Scientist: The target is mercuric reductase from Pseudomonadota, possibly just one domain: MDLYRHLRAHPVQEGRPEFVLRGGGASTRAAINMTGGDAALDLSAVPAVVFIDPQVATVGYSEAQAHHDGIETDSRLLTHDNVPRALANFDTRGFIKLVAEAGSERLIGVQAVAPEAGELIQTAALAIRARMSVRELADQLFPYLTMVEGLKLAAQTFAKDVKQLSCCAGR

The starting design is a 77-residue minibinder: HGEEEEEEEELEEIEELYEEYVEKLRKYLPNDDDLEEFLEKFEKAFDMMEDMENPKEALEILEQVVEVYLEEAEKKQ

Computed backbone of the complex, before any changes:
Amino acid sequence: MDLYRHLRAHPVQEGRPEFVLRGGGASTRAAINMTGGDAALDLSAVPAVVFIDPQVATVGYSEAQAHHDGIETDSRLLTHDNVPRALANFDTRGFIKLVAEAGSERLIGVQAVAPEAGELIQTAALAIRARMSVRELADQLFPYLTMVEGLKLAAQTFAKDVKQLSCCAGR
Amino acid sequence: HGEEEEEEEELEEIEELYEEYVEKLRKYLPNDDDLEEFLEKFEKAFDMMEDMENPKEALEILEQVVEVYLEEAEKKQ
């Protein structure tokens, strides 16, 4: 079941509209369509961010969207009390959720709530565009003590219990 | 004419669904100050987005997050 809502702008409050932004792909598509361009963009890999604190960021499929399209999924959710950067910041609000296609284990979606989630979601968008599996993502080298490392840690939970994420991040 | 009326009906449905999800979250997670603060900020962001070109995408983002929080709330029962 889909959710839609109008939101009001407050143009004079604090002077900055920190609202929902789709990544440049969505903006670029609108311009291309109006000029008669024929570029095909992959909307499944266009990130979106709501600029509140903590930020909300998404890319690709939710499980509900995937199921609606007949795609079987497997998913994992990692809370930020399992992410060393969040612990170091004393700010563990939110989560990272990875949605993978069942069978292939290809990453097809990510939903995140985190401080600066918009920064980490671009890495997720690139992983989806590159057609990475969660196994491949779990094997990547990420900078230690970053929020984006949470993507790797979440991917590792497809093969490990969350309590076993101790070797690189937080024993 | 028909397109405008269809859009208005969709927006009313969106607002109703949003309030239904918020009601469910507050029912399952009472006294969760972090969740309540998040919902207040999200509602303010929703109020500030009336000049957005695509409110359906904003609500799809909310729906995805609400589903995660509802799943977590059910685990605590």

How does it sit?

Colleague: Every structure and outcome here is computed, not measured. The binder's second helix lays Phe38 and Phe42 against target Ile52 and Val56, while its Lys41 pairs with target Asp53. Its third helix crosses the target's strands, with binder Ile61, Val65, Val68 and Tyr69 covering a hydrophobic patch that includes target Val50, Phe95 and Val113.

Scientist: Binder Met48 touches target Phe19, and binder Val65 touches target Phe95 and Val113. Would you expect p.Met48Glu + p.Val65Ile to destabilise the complex?

Colleague: No, it is predicted to be stabilised, and this becomes the baseline. The pose shifts and Glu48 has no steady contact, but Ile65 also reaches target Val56. Its extra carbon may fill the patch better, though neither mutation is tested alone.

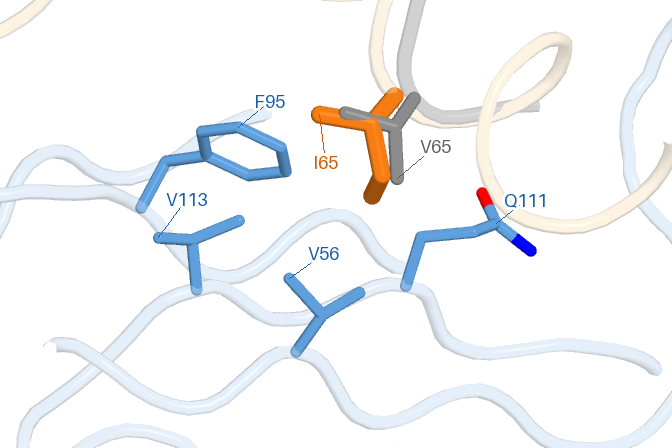
The p.Val65Ile mutation near target Val56, Phe95 and Val113, with the old side chain gray, the new one orange and target residues blue. Each close-up shows one of several predicted models, with close polar atoms joined by dashes; only those that persist from model to model count as bonds in the text.

Scientist: Binder Lys41 makes a salt bridge and backbone hydrogen bond with target Asp53; binder Ala45 touches target Phe19. Does p.Lys41Pro + p.Ala45Gln give a stronger or weaker binder?

Colleague: Weaker, the prediction says, with no reliable placement. Proline removes the charge and tends to break helices, making it the likelier culprit.

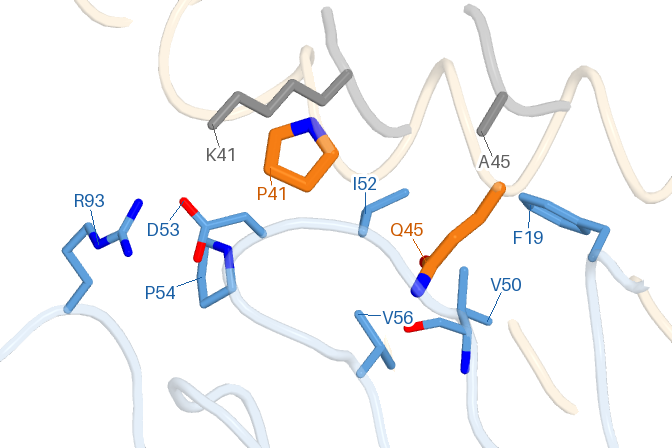
The p.Lys41Pro + p.Ala45Gln variant laid onto the earlier pose, near target Phe19, Ile52 and Asp53.

Scientist: Binder Phe38 rests on target Ile52, Pro54, Val56 and Val113, while binder Phe46 has no steady partner. Is p.Phe38Tyr + p.Phe46Tyr bad news for binding?

Colleague: Yes, predicted binding suffers. In a different pose, Tyr38 loses those contacts, while Tyr46 meets target Phe19 and hydrogen-bonds to the target's Val20 backbone. A hydroxyl may be unwelcome in position 38's greasy pocket.

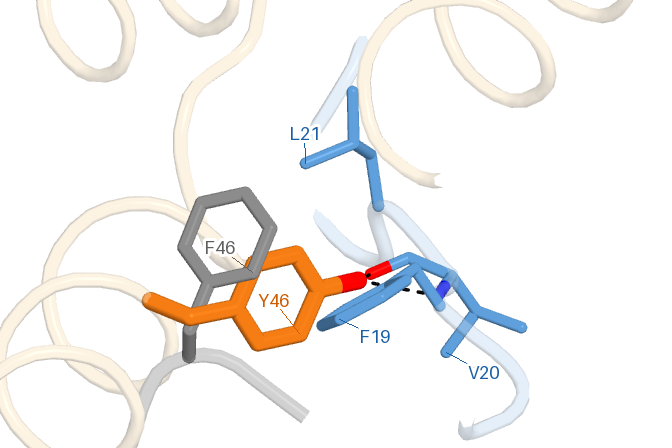
The p.Phe46Tyr mutation near target Phe19 and Val20, with the old binder laid onto the new pose.

Scientist: Binder Asp51, in a loop, makes no lasting contact; binder Tyr69 leans on target Phe95. Would p.Asp51Lys + p.Tyr69Asn destabilise the complex?

Colleague: Yes, it is predicted to be greatly destabilised, and no trustworthy pose emerges. Losing the aromatic contact could explain that, but so could the charge reversal.

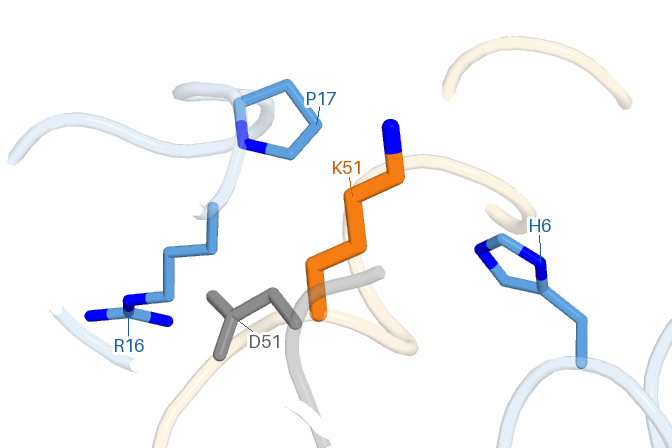
The p.Asp51Lys mutation near target His6, Arg16 and Pro17, with the variant laid onto the earlier pose.

Scientist: Binder Ala45 touches target Phe19. Stronger or weaker with p.Ala45Lys?

Colleague: Neither; predicted binding is comparable, so the baseline stays. The pose shifts and lysine reaches target Phe19 and Ile52, suggesting room for a long side chain but little reward.

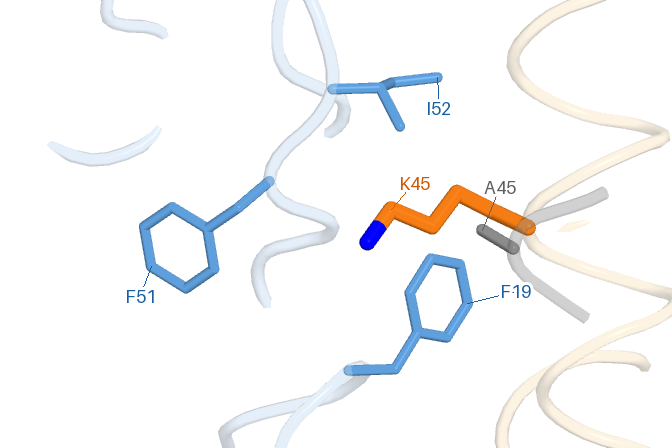
The p.Ala45Lys mutation near target Phe19, Phe51 and Ile52.

Scientist: Glu8 and Glu15, on the binder's first helix, have no steady target contacts. Is p.Glu8Ile + p.Glu15Gln bad news?

Colleague: Neither good nor bad for predicted binding. Both remain off the interface, which probably explains it, although a shift separates binder Met49 from target Phe19.

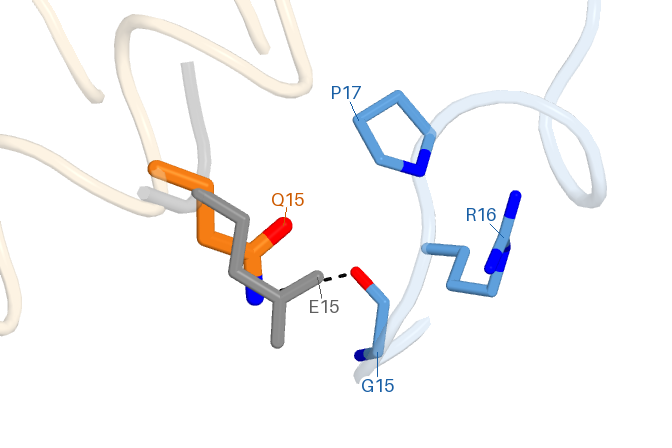
The p.Glu15Gln mutation near target Gly15, Arg16 and Pro17, with the old binder laid onto the new pose.

Scientist: Would p.Glu15Ala + p.Phe38Tyr, changing that unengaged glutamate and the binder ring beside target Ile52 and Val56, destabilise the complex?

Colleague: Yes, destabilisation is predicted, and the placement is uncertain. Both steps containing Tyr38 fare worse, which points to its hydroxyl without isolating it.

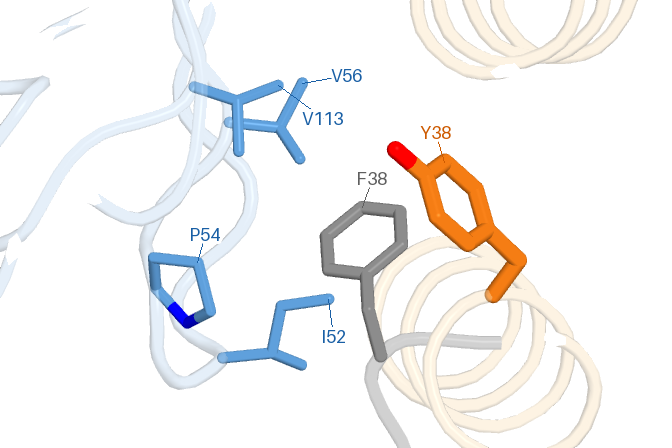
The p.Phe38Tyr mutation near target Ile52, Pro54 and Val56, with the variant laid onto the earlier pose.

Scientist: Binder Asp47 has no regular partner on the target. Stronger or weaker with p.Asp47Gly?

Colleague: Predicted to be much as before. Glycine grazes target His6, and binder Met49 leaves target Phe19 as the pose shifts. The aspartate seems dispensable.

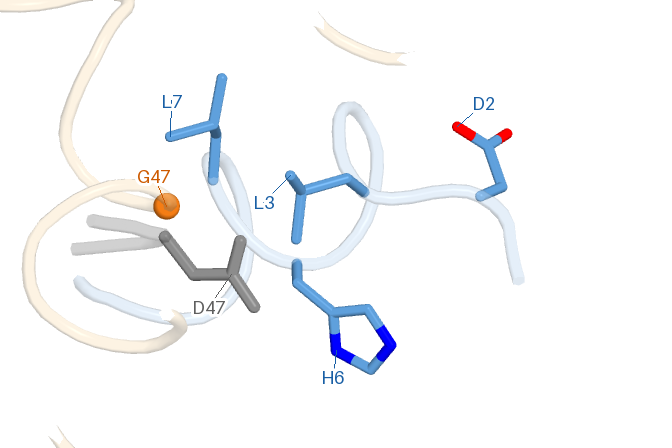
The p.Asp47Gly mutation near target Leu3, His6 and Leu7.

Scientist: Is p.Glu15Asp + p.Asp47Gly, at two binder positions without steady contacts, bad news?

Colleague: Neither good nor bad in the prediction, so the baseline holds. The pose shifts, but neither new residue engages the target, so presumably little is at stake.

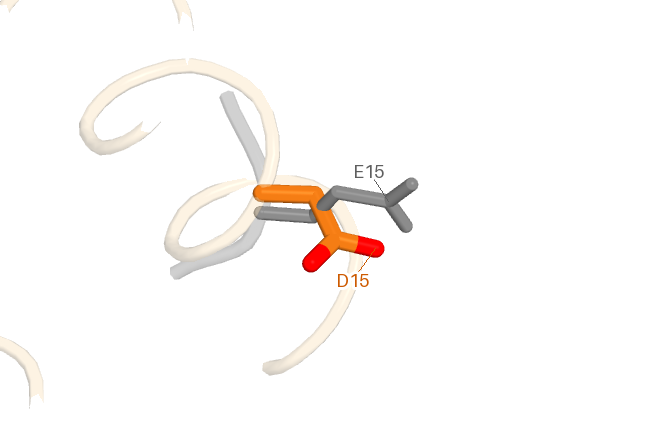
The p.Glu15Asp mutation, with the old binder laid onto the new pose and no target residue close enough to draw.

Scientist: Binder Phe46 and Met52 also lack steady contacts. Would p.Phe46Asn + p.Met52Gln destabilise the complex?

Colleague: No, predicted stability stays about the same. Asn46 remains unengaged, while Gln52 touches target His10 and hydrogen-bonds to its backbone. Binder Phe38 slips off target Pro54, perhaps cancelling that gain.

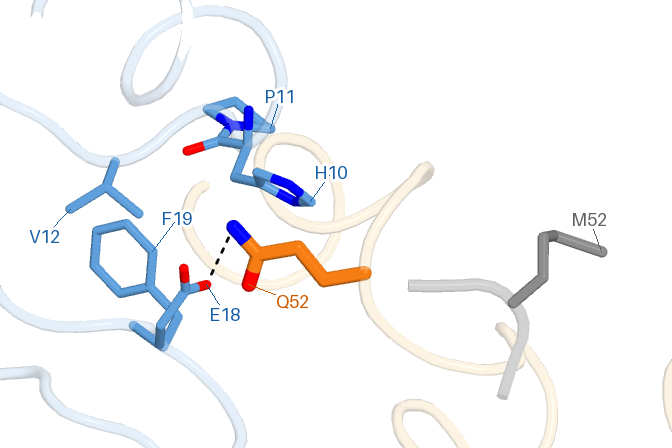
The p.Met52Gln mutation near target His10, Pro11 and Phe19, with the old binder laid onto the new pose.

Scientist: Asn54, on the binder's third helix, holds nothing on the target. Stronger or weaker with p.Asn54Glu?

Colleague: Much stronger, by prediction, and this is the new baseline. Glu54 hydrogen-bonds to the backbone of target Phe19, despite the like charge of target Glu18 nearby. As the pose shifts, binder Glu48 and Glu50 engage target Arg16, and binder Met49 meets target Val20. The longer side chain may help anchor this target loop.

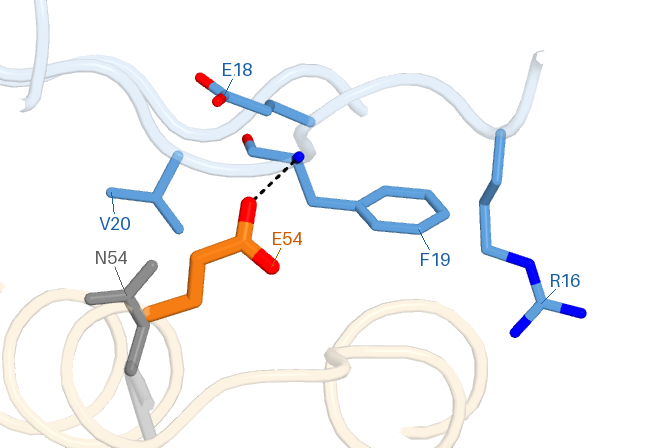
The p.Asn54Glu mutation near target Arg16, Glu18, Phe19 and Val20.

Scientist: Binder Leu25 has no steady contact, and binder Glu57 lies against target Val20. Is p.Leu25Val + p.Glu57Ile bad news?

Colleague: No, it is good news for predicted binding, and both are carried forward. Val25 meets target Pro17, while Ile57 only brushes target Ala48. The shifted pose brings binder Tyr21 onto target Glu18 and Phe19, and binder Tyr28 onto target Gly15. Recruiting the first helix seems to outweigh some lost second-helix contacts, though the credit cannot be divided.

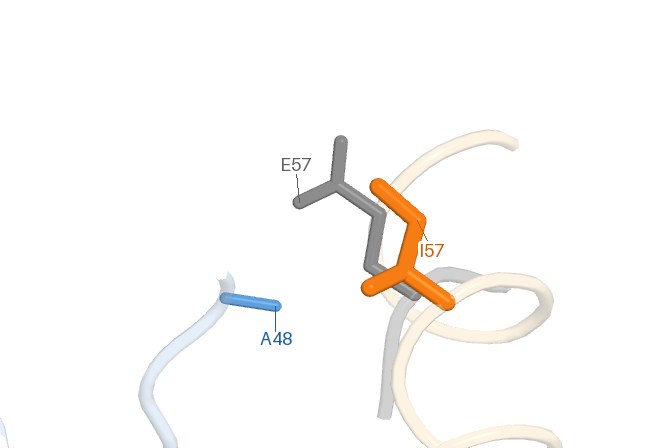
The p.Glu57Ile mutation near target Ala48, with the old binder laid onto the new pose.

Scientist: Binder Glu53 makes no lasting target contact. Would p.Glu53Leu destabilise the complex?

Colleague: Yes, severely, according to the prediction. Leucine scarcely reaches target Leu21, and binder Tyr21 and Val25 lose the target loop. That loss may be the cost, but the contacts don't explain why the pose moves.

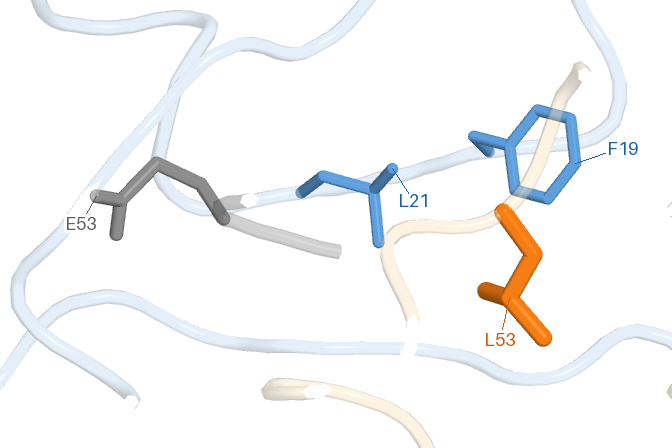
The p.Glu53Leu mutation near target Phe19 and Leu21, with the old binder laid onto the new pose.

Scientist: Binder Asn31 is in a loop without steady contacts; binder Ile61 sits on target Ala48, Val50 and Thr58. Stronger or weaker with p.Asn31Gly + p.Ile61Ala?

Colleague: Predicted weaker. Gly31 stays unengaged, and Ala61 only skims target Val50, Val56 and Thr58. Binder Tyr21 and Val25 lose their hold, although binder Phe42, Glu48 and Met49 gain contacts. Alanine is probably too small here, but glycine could contribute.

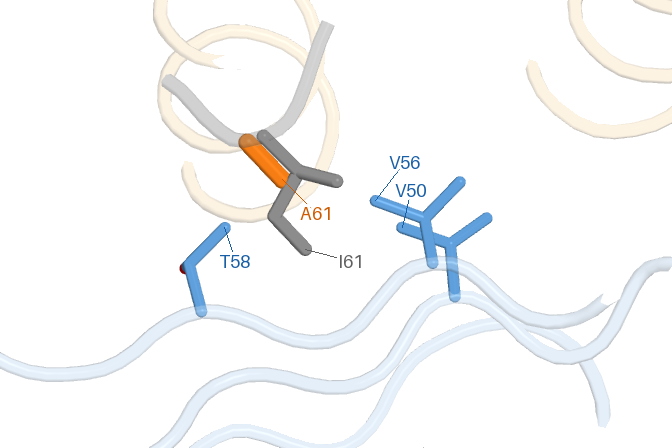
The p.Ile61Ala mutation near target Val50, Val56 and Thr58, with the old binder laid onto the new pose.

Scientist: Binder Gln64 touches target Thr58 and Ser62; binder Ile65 touches target Val56, Phe95 and Val113. Is p.Gln64Leu + p.Ile65Val bad news?

Colleague: Yes, very bad for predicted binding. The pose shifts, and Leu64 adds target Gln111, but Val65 loses target Val56. Leucine may suit those polar neighbours poorly, and valine may underfill the patch.

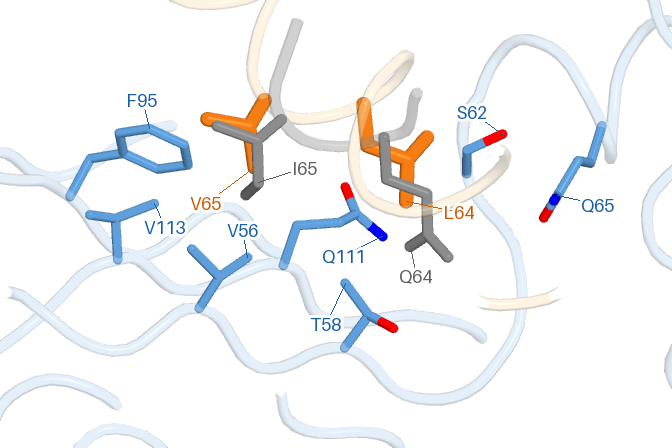
The p.Gln64Leu + p.Ile65Val mutations near target Val56, Thr58, Ser62, Phe95 and Gln111.

Scientist: Which design comes out best?

Colleague: The one carrying p.Leu25Val + p.Met48Glu + p.Asn54Glu + p.Glu57Ile + p.Val65Ile, predicted to bind far better than the start, with a confident interface: HGEEEEEEEELEEIEELYEEYVEKVRKYLPNDDDLEEFLEKFEKAFDEMEDMEEPKIALEILEQIVEVYLEEAEKKQ

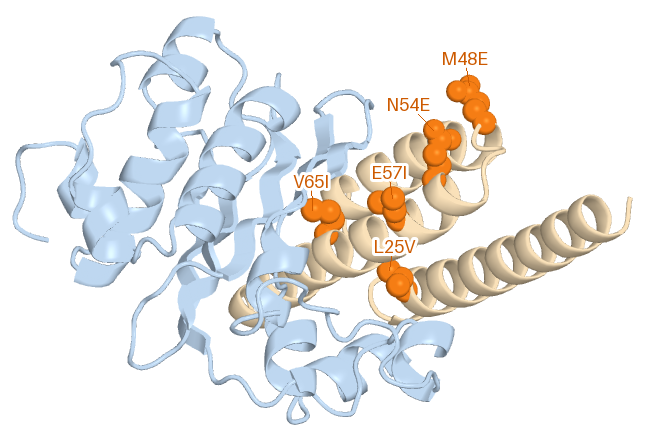
The whole final complex, target pale blue and binder pale orange, with side chains that differ from the start as orange spheres.

Scientist: So what does this target want?

Colleague: The predictions favor a hydrophobic centre: binder Phe38, Phe42, Ile61, Ile65, Val68 and Tyr69 over target Val50, Ile52, Val56, Phe95 and Val113. They also favor covering the target's Gly15 to Phe19 loop with binder Tyr21, Val25 and Tyr28.

Around that belong polar side chains: binder Lys41 beside target Asp53, binder Gln64 beside target Thr58 and Ser62, and binder Glu63, Glu71 and Glu74 making salt bridges to target Arg22, Lys97 and Arg16. Glutamate is favored at binder positions 53 and 54, although neither has a steady contact in the final model.

Avoid leucine at binder position 53. On less certain evidence from paired mutations, also avoid tyrosine at 38, proline at 41, lysine at 51, leucine at 64, and smaller side chains at 61, 65 or 69.